Q: What surface of the target does the binder cover?

A: The target is a bacterial methylated-DNA--protein-cysteine methyltransferase, a DNA repair protein. The binder, a nanobody, covers a helix and a neighbouring loop, mainly with CDR2 and CDR3. All structures and outcomes here are computed, not measured.

Q: These are the starting sequences, each numbered sequentially rather than by an antibody scheme.

Target: MTELFVDFIKTPIGLVEVKANVKGLVSIAFIDEAERIGGNNSEHTDEAVKQLDEYFRGQRKTFSLNLDANGTEFQESVWKALVDVPYGETASYGEIAKRIGKPKAMRAVGAANGRNPLAIVVPCHRIIGSTGKLVGYASGVDRKTFLLDLESS

Nanobody: QVQLVESGGGLVQAGGSLRLACIASGRTFSTYAMAWFRQAPGKEREFVAAILWGGASTYYGESVKGRFTISRDNAKNTVYLQMNRLKPEDTAVYFCAAVSYLDLNVYNPSVYEFWGQGTQVTVSS

Predicted starting complex, target first:
């Protein structure tokens, strides 16, 4: 039985829950305070909270965290391509589809982007429409705007 | 499974340059994050550089930043380490490493699933 550890960090755009198993982080998500369920922290959740705090203060541009996020082969290929979009840069859904070798799969890329289990660390907020228009973000377009503005400063 | 074979090591004078290559065989190379580590006699493996699967994100150890450049050619299944302004302290066996799963603790050798045999780099003064 896999033990899950949990911790939380308040950010300018809401409460973030981090969850880990013994291997690494399995979830980073914005939650409402009413959904908060406490539990034991771990070295993985402690490090995630520390690095997320540094990120929101503008002091960290890359993450060095153990991850154990699982999905389909296609989902994981999308999440890997997201991580390869550098801090302060963006990519279109079509560009990601091309990078993973599936140039016709733009809508499926969008779906996989929306099912990203590790907000911020896997930077789904860095994908934008081909015209630069902000479209779709599981945690809300306002949060996406904030993250992109933070990375532009 | 992937097999990694390093080449390009050798003896070089301080201030010189070498280019290491690591050729990967097996599964699709573009699904791996790649790294170089080095180990001098009696010391632990030291992180040198890493490059993520698409090649846009790179990481360097502090002792090599500005002198070494990691790159990859996914069409040739090869990762490179360009080593400039070499110092005697760079003398070590250099290992290529690879990981297929999504993990961002790139500095830690325990993250990497596959390792090459290593290539010796010797920098004389």
């Amino acid at each position: 039985m896999t033990e899950l550890f949990v911790d939380f960090i308040k950010t300018p755009i809401g409460l973030v829950e981090v969850k880990a198993n013994v291997k690494g982080l399995v979830s980073i998500a914005f939650i409402d305070e009413a959904e908060r369920i406490g539990g034991n922290n771990s070295e993985h959740t402690d490090e995630a909270v520390k690095q997320l705090d540094e990120y929101f203060r503008g002091q960290r541009k890359t993450f060095s965290l153990n991850l154990d996020a699982n999905g389909t082969e296609f989902q994981e290929s999308v999440w890997k391509a997201l991580v390869d979009v550098p801090y302060g840069e963006t990519a279109s859904y079509g560009e990601i589809a091309k990078r993973i070798g599936k140039p016709k799969a733009m809508r499926a890329v969008g779906a996989a982007n929306g099912r990203n289990p590790l907000a911020i660390v896997v930077p789904c907020h860095r994908i934008i429409g081909s015209t630069g228009k902000l479209v779709g973000y599981a945690s809300g377009v306002d949060r996406k705007t904030f993250l992109l503005d933070l990375e532009s400063s | 499974q992937v097999q990694l074979v390093e080449s390009g090591g050798g003896l070089v004078q301080a201030g010189g340059s070498l280019r290491l290559a690591c050729i990967a065989s097996g599964r699709t190379f573009s699904t791996y994050a790649m790294a170089w580590f080095r180990q001098a006699p009696g010391k632990e493996r030291e992180f040198v550089a890493a490059i993520l699967w698409g090649g846009a994100s790179t990481y360097y150890g502090e002792s090599v930043k500005g002198r070494f450049t990691i790159s990859r050619d996914n069409a040739k299944n090869t990762v490179y380490l360009q080593m400039n302004r070499l110092k005697p302290e760079d003398t070590a066996v250099y290992f290529c490493a690879a990981v297929s799963y999504l993990d961002l603790n790139v500095y830690n050798p325990s993250v990497y699933e596959f390792w090459g045999q290593g290539t010796q780099v010797t920098v004389s003064s």

Is the variant with L102I and L104Y, both in CDR3, predicted to be a stronger binder?

A: No, far weaker than the start. The binder's L102 rests against target L67, W79 and K80, and its L104 against F63, L67 and V83. The variant has no reliable pose; altered branching or extra bulk may spoil this hydrophobic fit.

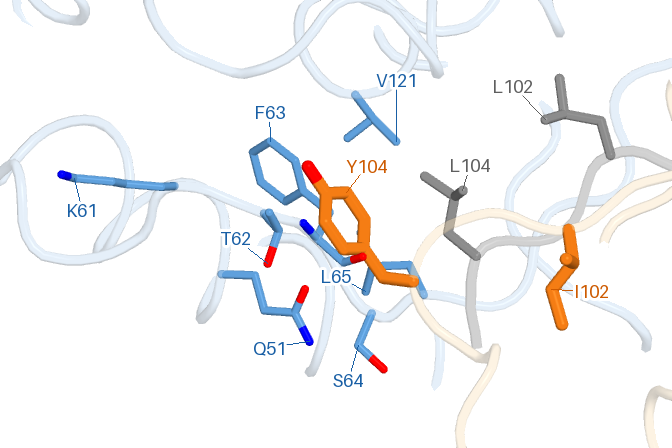
L104Y and L102I overlaid on the earlier pose near target F63 and L65, with old side chains gray, new ones orange and target residues blue. In every panel, a dashed line is a polar contact in that particular model; the text follows the consensus of the predictions, so the two can differ.

Q: Should G54Y in CDR2 and V111K in CDR3 go into affinity maturation?

A: Yes; they are predicted to boost binding, and make the new running best. Y54 keeps glycine's backbone hydrogen bond to target D84 and adds packing against A81, D84 and R99. K111, like the valine, only grazes the target. The ring covering more surface is the likelier cause, though neither edit is tested alone.

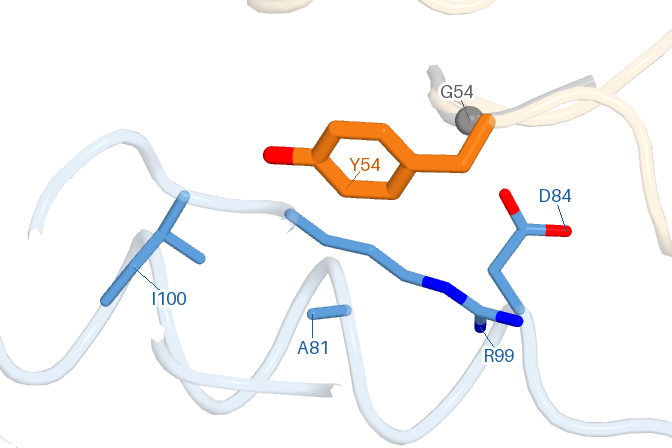
G54Y beside target A81, D84, R99 and I100.

Q: If we make A56P in CDR2 and Y101E in CDR3, do we lose predicted affinity?

A: Yes, it falls sharply, and no convincing pose emerges. The binder's A56 hydrogen-bonds through its backbone to target D84, and proline has no amide hydrogen to donate. Y101 only brushes target K80, but its replacement may also matter.

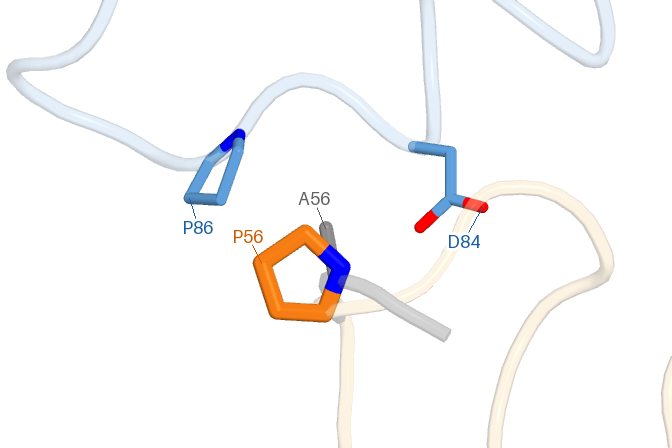
A56P overlaid on the earlier pose near target D84 and P86.

Q: Is the variant with G55T in CDR2 and Y107H in CDR3 a stronger binder in the model?

A: No, it's weaker. T55 keeps the backbone bond to target D84, but H107 hardly reaches target S64, where the tyrosine packs. That loss, or strain from replacing a flexible glycine, could be responsible.

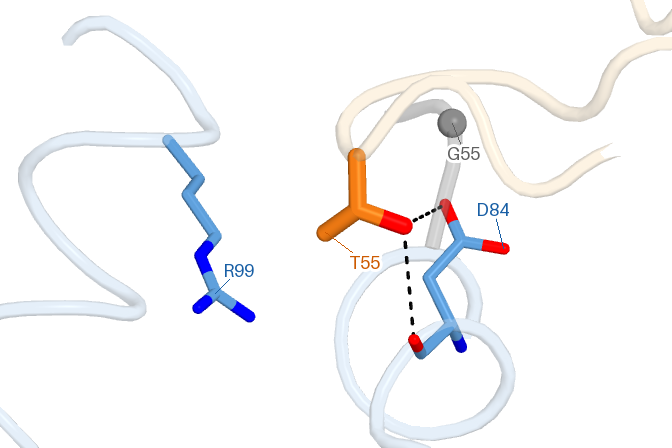
G55T near target D84 and R99.

Q: Should Y54N and Y101D go into maturation?

A: No; they are predicted to undermine binding severely, leaving the pose uncertain. Asparagine lacks the broad face that Y54 lays against target A81, D84 and R99, although the aspartate at binder position 101 may share the blame.

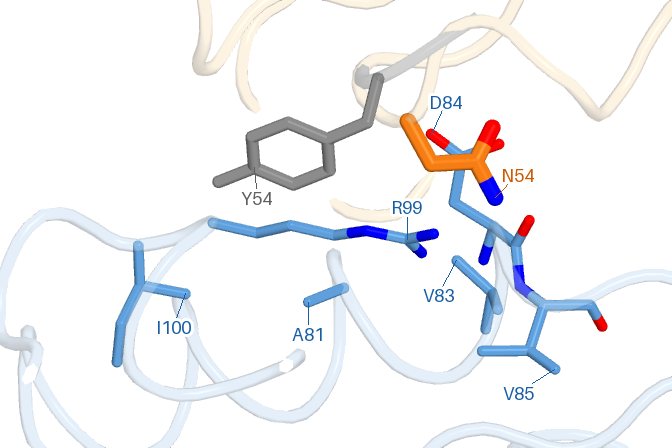
Y54N overlaid on the earlier pose near target A81, D84 and R99.

Q: Do W53D in CDR2 and D103I in CDR3 cost predicted affinity?

A: Yes, a great deal, and the binder finds no clear placement. Its W53 lies against target K80 and V83, while D103 hydrogen-bonds to the backbone of target L67. Aspartate cannot supply that hydrophobic surface, nor isoleucine that side-chain bond.

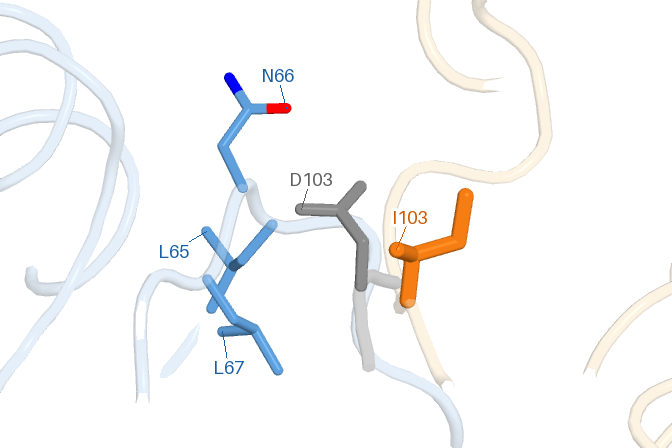
D103I overlaid on the earlier pose near target L65, N66 and L67.

Q: Is the variant with S57V in CDR2 and L104D expected to bind more strongly?

A: No, much more weakly, with no dependable pose. Valine removes the hydroxyl from S57, which hydrogen-bonds to target D84. Aspartate would put a charge against target F63, L67 and V83, which is probably costly.

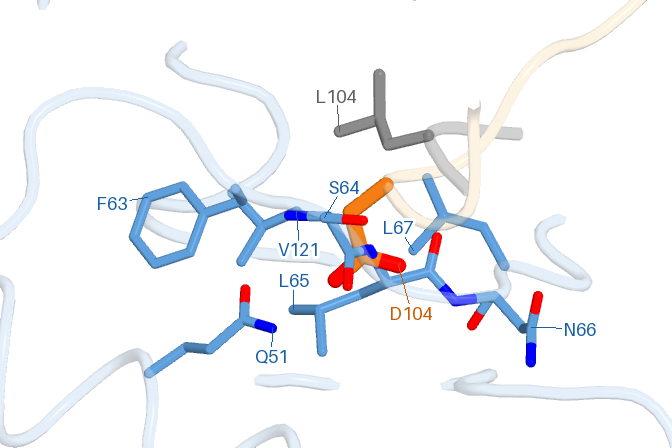
L104D overlaid on the earlier pose near target F63, L65 and L67.

Q: Should L102S and K111V go into maturation?

A: No; modelled binding suffers badly and the pose is unresolved. K111V merely restores the starting residue at a marginal contact, so suspicion falls on serine, which is small and polar where L102 meets target W79, K80 and V83.

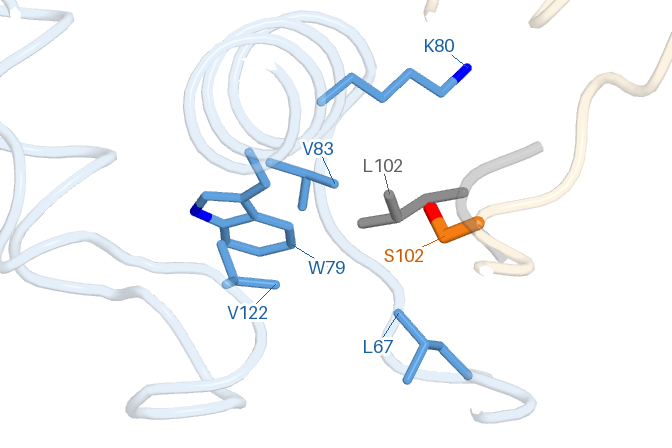
L102S near target W79, K80 and V83.

Q: If we make W53L and K111Q, does predicted affinity drop?

A: Yes, steeply, and no trustworthy pose remains. Leucine is hydrophobic, but may be too small to replace tryptophan across target K80 and V83. The binder's K111 only skims target K23 and N66, though its part is not isolated.

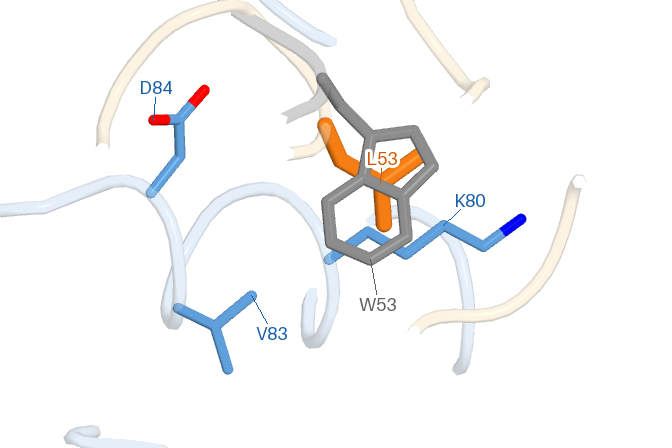
W53L overlaid on the earlier pose near target K80, V83 and D84.

Q: Is the variant with S57D and, in CDR3, S100N a stronger binder by prediction?

A: No, far weaker. N100 adds a hydrogen bond to target K80 beyond serine's backbone bond, but D57 loses the bond to target D84's backbone, and the binder's L102 leaves target V83. Repulsion between D57 and D84 is a plausible cause.

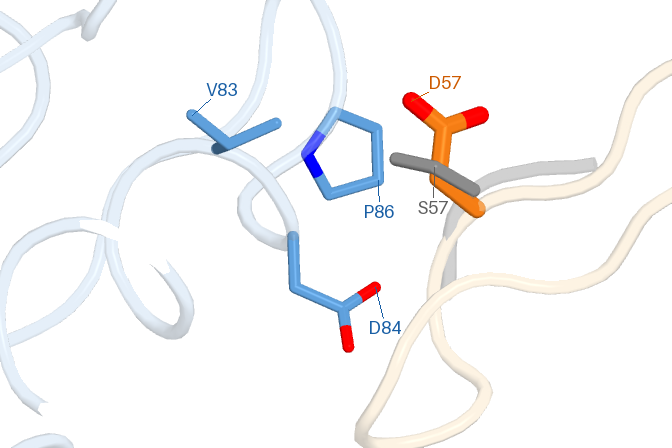
S57D near target V83, D84 and P86.

Q: Should Y54E and L102W go into maturation?

A: No; they are expected to hurt binding greatly, and the pose is unreliable. Glutamate replaces the ring beside target D84 with a like charge, while tryptophan may crowd the leucine's place against target W79 and V83.

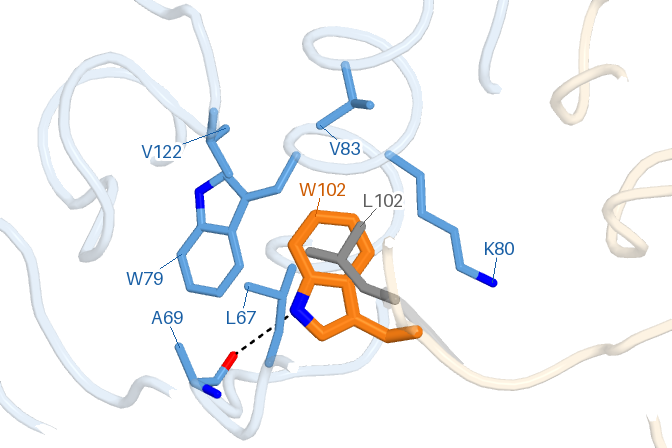
L102W near target L67, W79, K80 and V83.

Q: Do we lose computed affinity with S57G and L104G?

A: Yes, it falls. The binder's own backbone still bonds to target D84 and L65 at these positions. However, G57 loses the bond to D84's backbone, and G104 all packing against target F63, L67 and V83. New contacts elsewhere apparently fail to compensate.

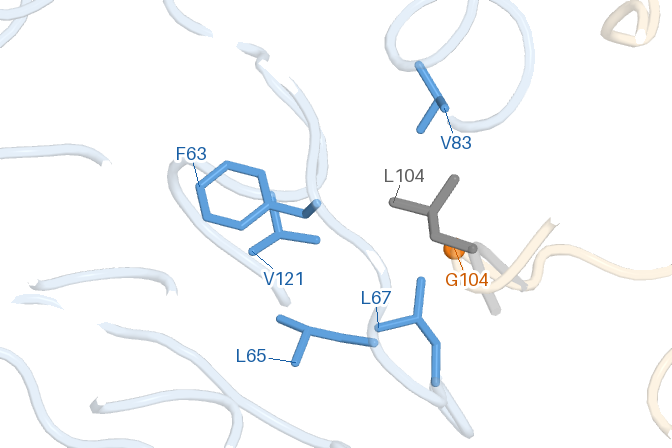
L104G near target F63, L67 and V83.

Q: Is the variant with L52Y and S57P, both in CDR2, modelled as a stronger binder?

A: No, it's weaker. Y52 keeps leucine's contact with target V83 but loses D84. P57 touches D84 without serine's hydrogen bonds, and the binder's A56 stops packing there. The loop's hold on D84 seems to loosen.

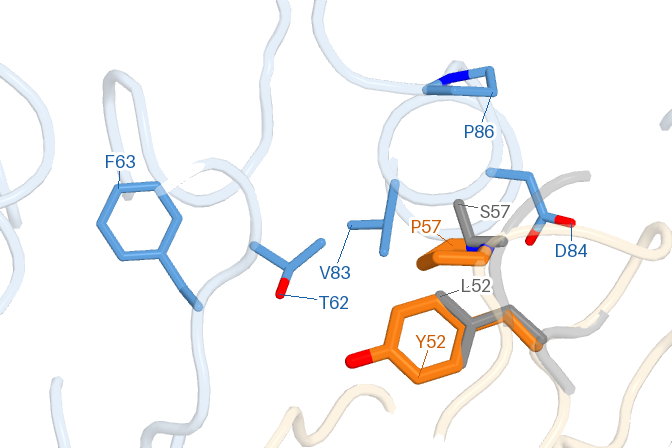
S57P and L52Y near target V83, D84 and P86.

Q: Should Y101N and L104P go into maturation?

A: No; they are predicted to weaken binding. N101 loses tyrosine's faint contact with target K80. P104 still meets target F63 and L67, but gives up V83 and the backbone bond to L65, so proline probably fills this site less well.

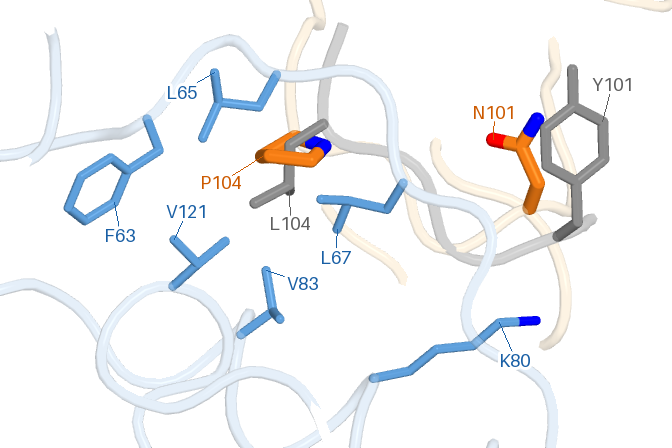
L104P and Y101N near target F63, L67, K80 and V83.

Q: If we make D103N and N105Q, both in CDR3, do we lose predicted affinity?

A: No, we gain it, and this becomes the running best. N103 gives up aspartate's contacts with target N66 and L67. Q105 packs against target L65 in place of asparagine's hydrogen bonds to L65 and N66, and the binder's L104 also loses its bond to L65. These contacts don't explain the gain.

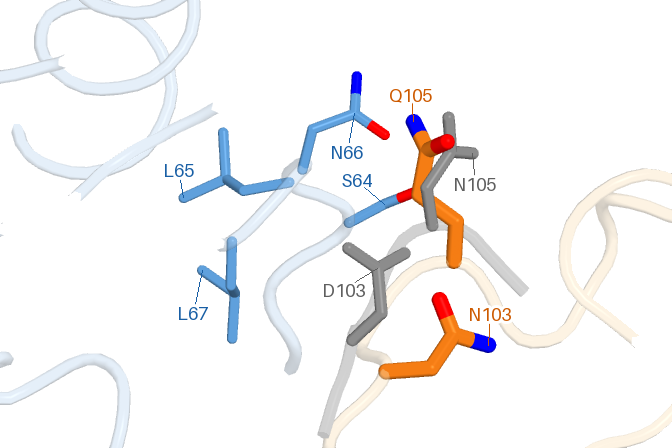
N105Q and D103N near target L65, N66 and L67.

Q: Is the variant with W53Q and S57N expected to be a stronger binder?

A: No, far weaker than the new running best, with no settled pose. Glutamine lacks tryptophan's broad surface for target K80 and V83, and asparagine may fit less well than serine against target D84.

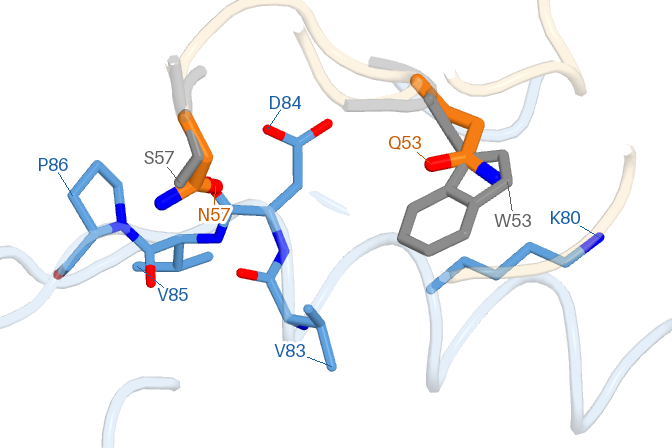
S57N and W53Q overlaid on the earlier pose near target K80, V83 and D84.

Q: Should S57D and Y101W go into maturation?

A: No; predicted binding drops heavily. D57 loses serine's bonds to target D84 and touches P86 instead, while W101 makes no lasting contact, even with target K80. Charge repulsion again fits, though S57D is never tested alone.

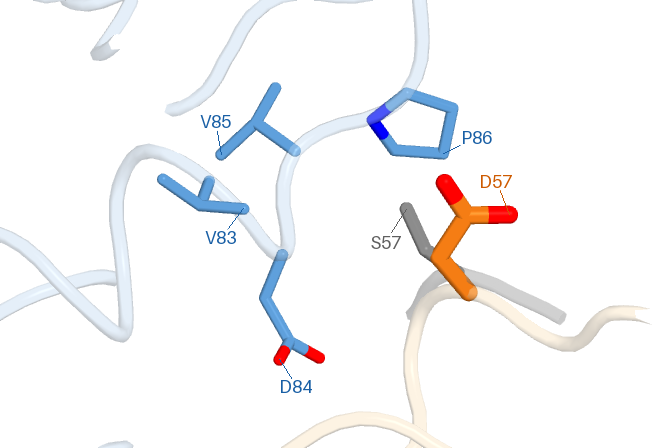
S57D near target D84, V85 and P86.

Q: Which design is best overall?

A: The one carrying G54Y, V111K, D103N and N105Q, predicted to bind far better than the start, with a confidently modelled interface.

Final sequence: QVQLVESGGGLVQAGGSLRLACIASGRTFSTYAMAWFRQAPGKEREFVAAILWYGASTYYGESVKGRFTISRDNAKNTVYLQMNRLKPEDTAVYFCAAVSYLNLQVYNPSKYEFWGQGTQVTVSS

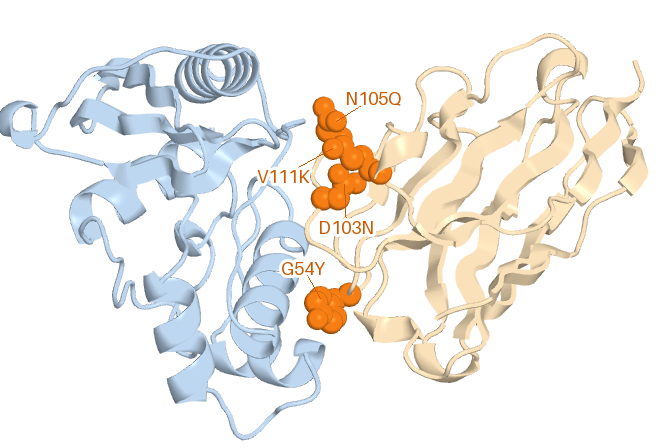
The final complex, with the target pale blue, the binder pale orange and side chains that differ from the start as orange spheres.

Q: What does this target want from a binder?

A: The predictions favor a CDR2 whose backbone, at positions 54 to 57, hydrogen-bonds to target D84, with a small serine at 57. They favor broad aromatic side chains on either side of the loop's 53–54 junction: W53 against target K80 and V83, and Y54 reaching A81, R99 and I100. In CDR3, leucines at 102 and 104 suit the hydrophobic patch of target F63, L67, W79 and V83. The best design also has neutral amides at 103 and 105, and K111 hydrogen-bonded to target N66.

Because the edits come in pairs, individual lessons remain inferences. The predictions argue against acidic residues near target D84, proline in the stretch that bonds to it, and changing the size or shape of the binder's W53, L102 or L104. Every variant replacing the binder's Y101 also fares worse, so it is best kept despite its slight contact.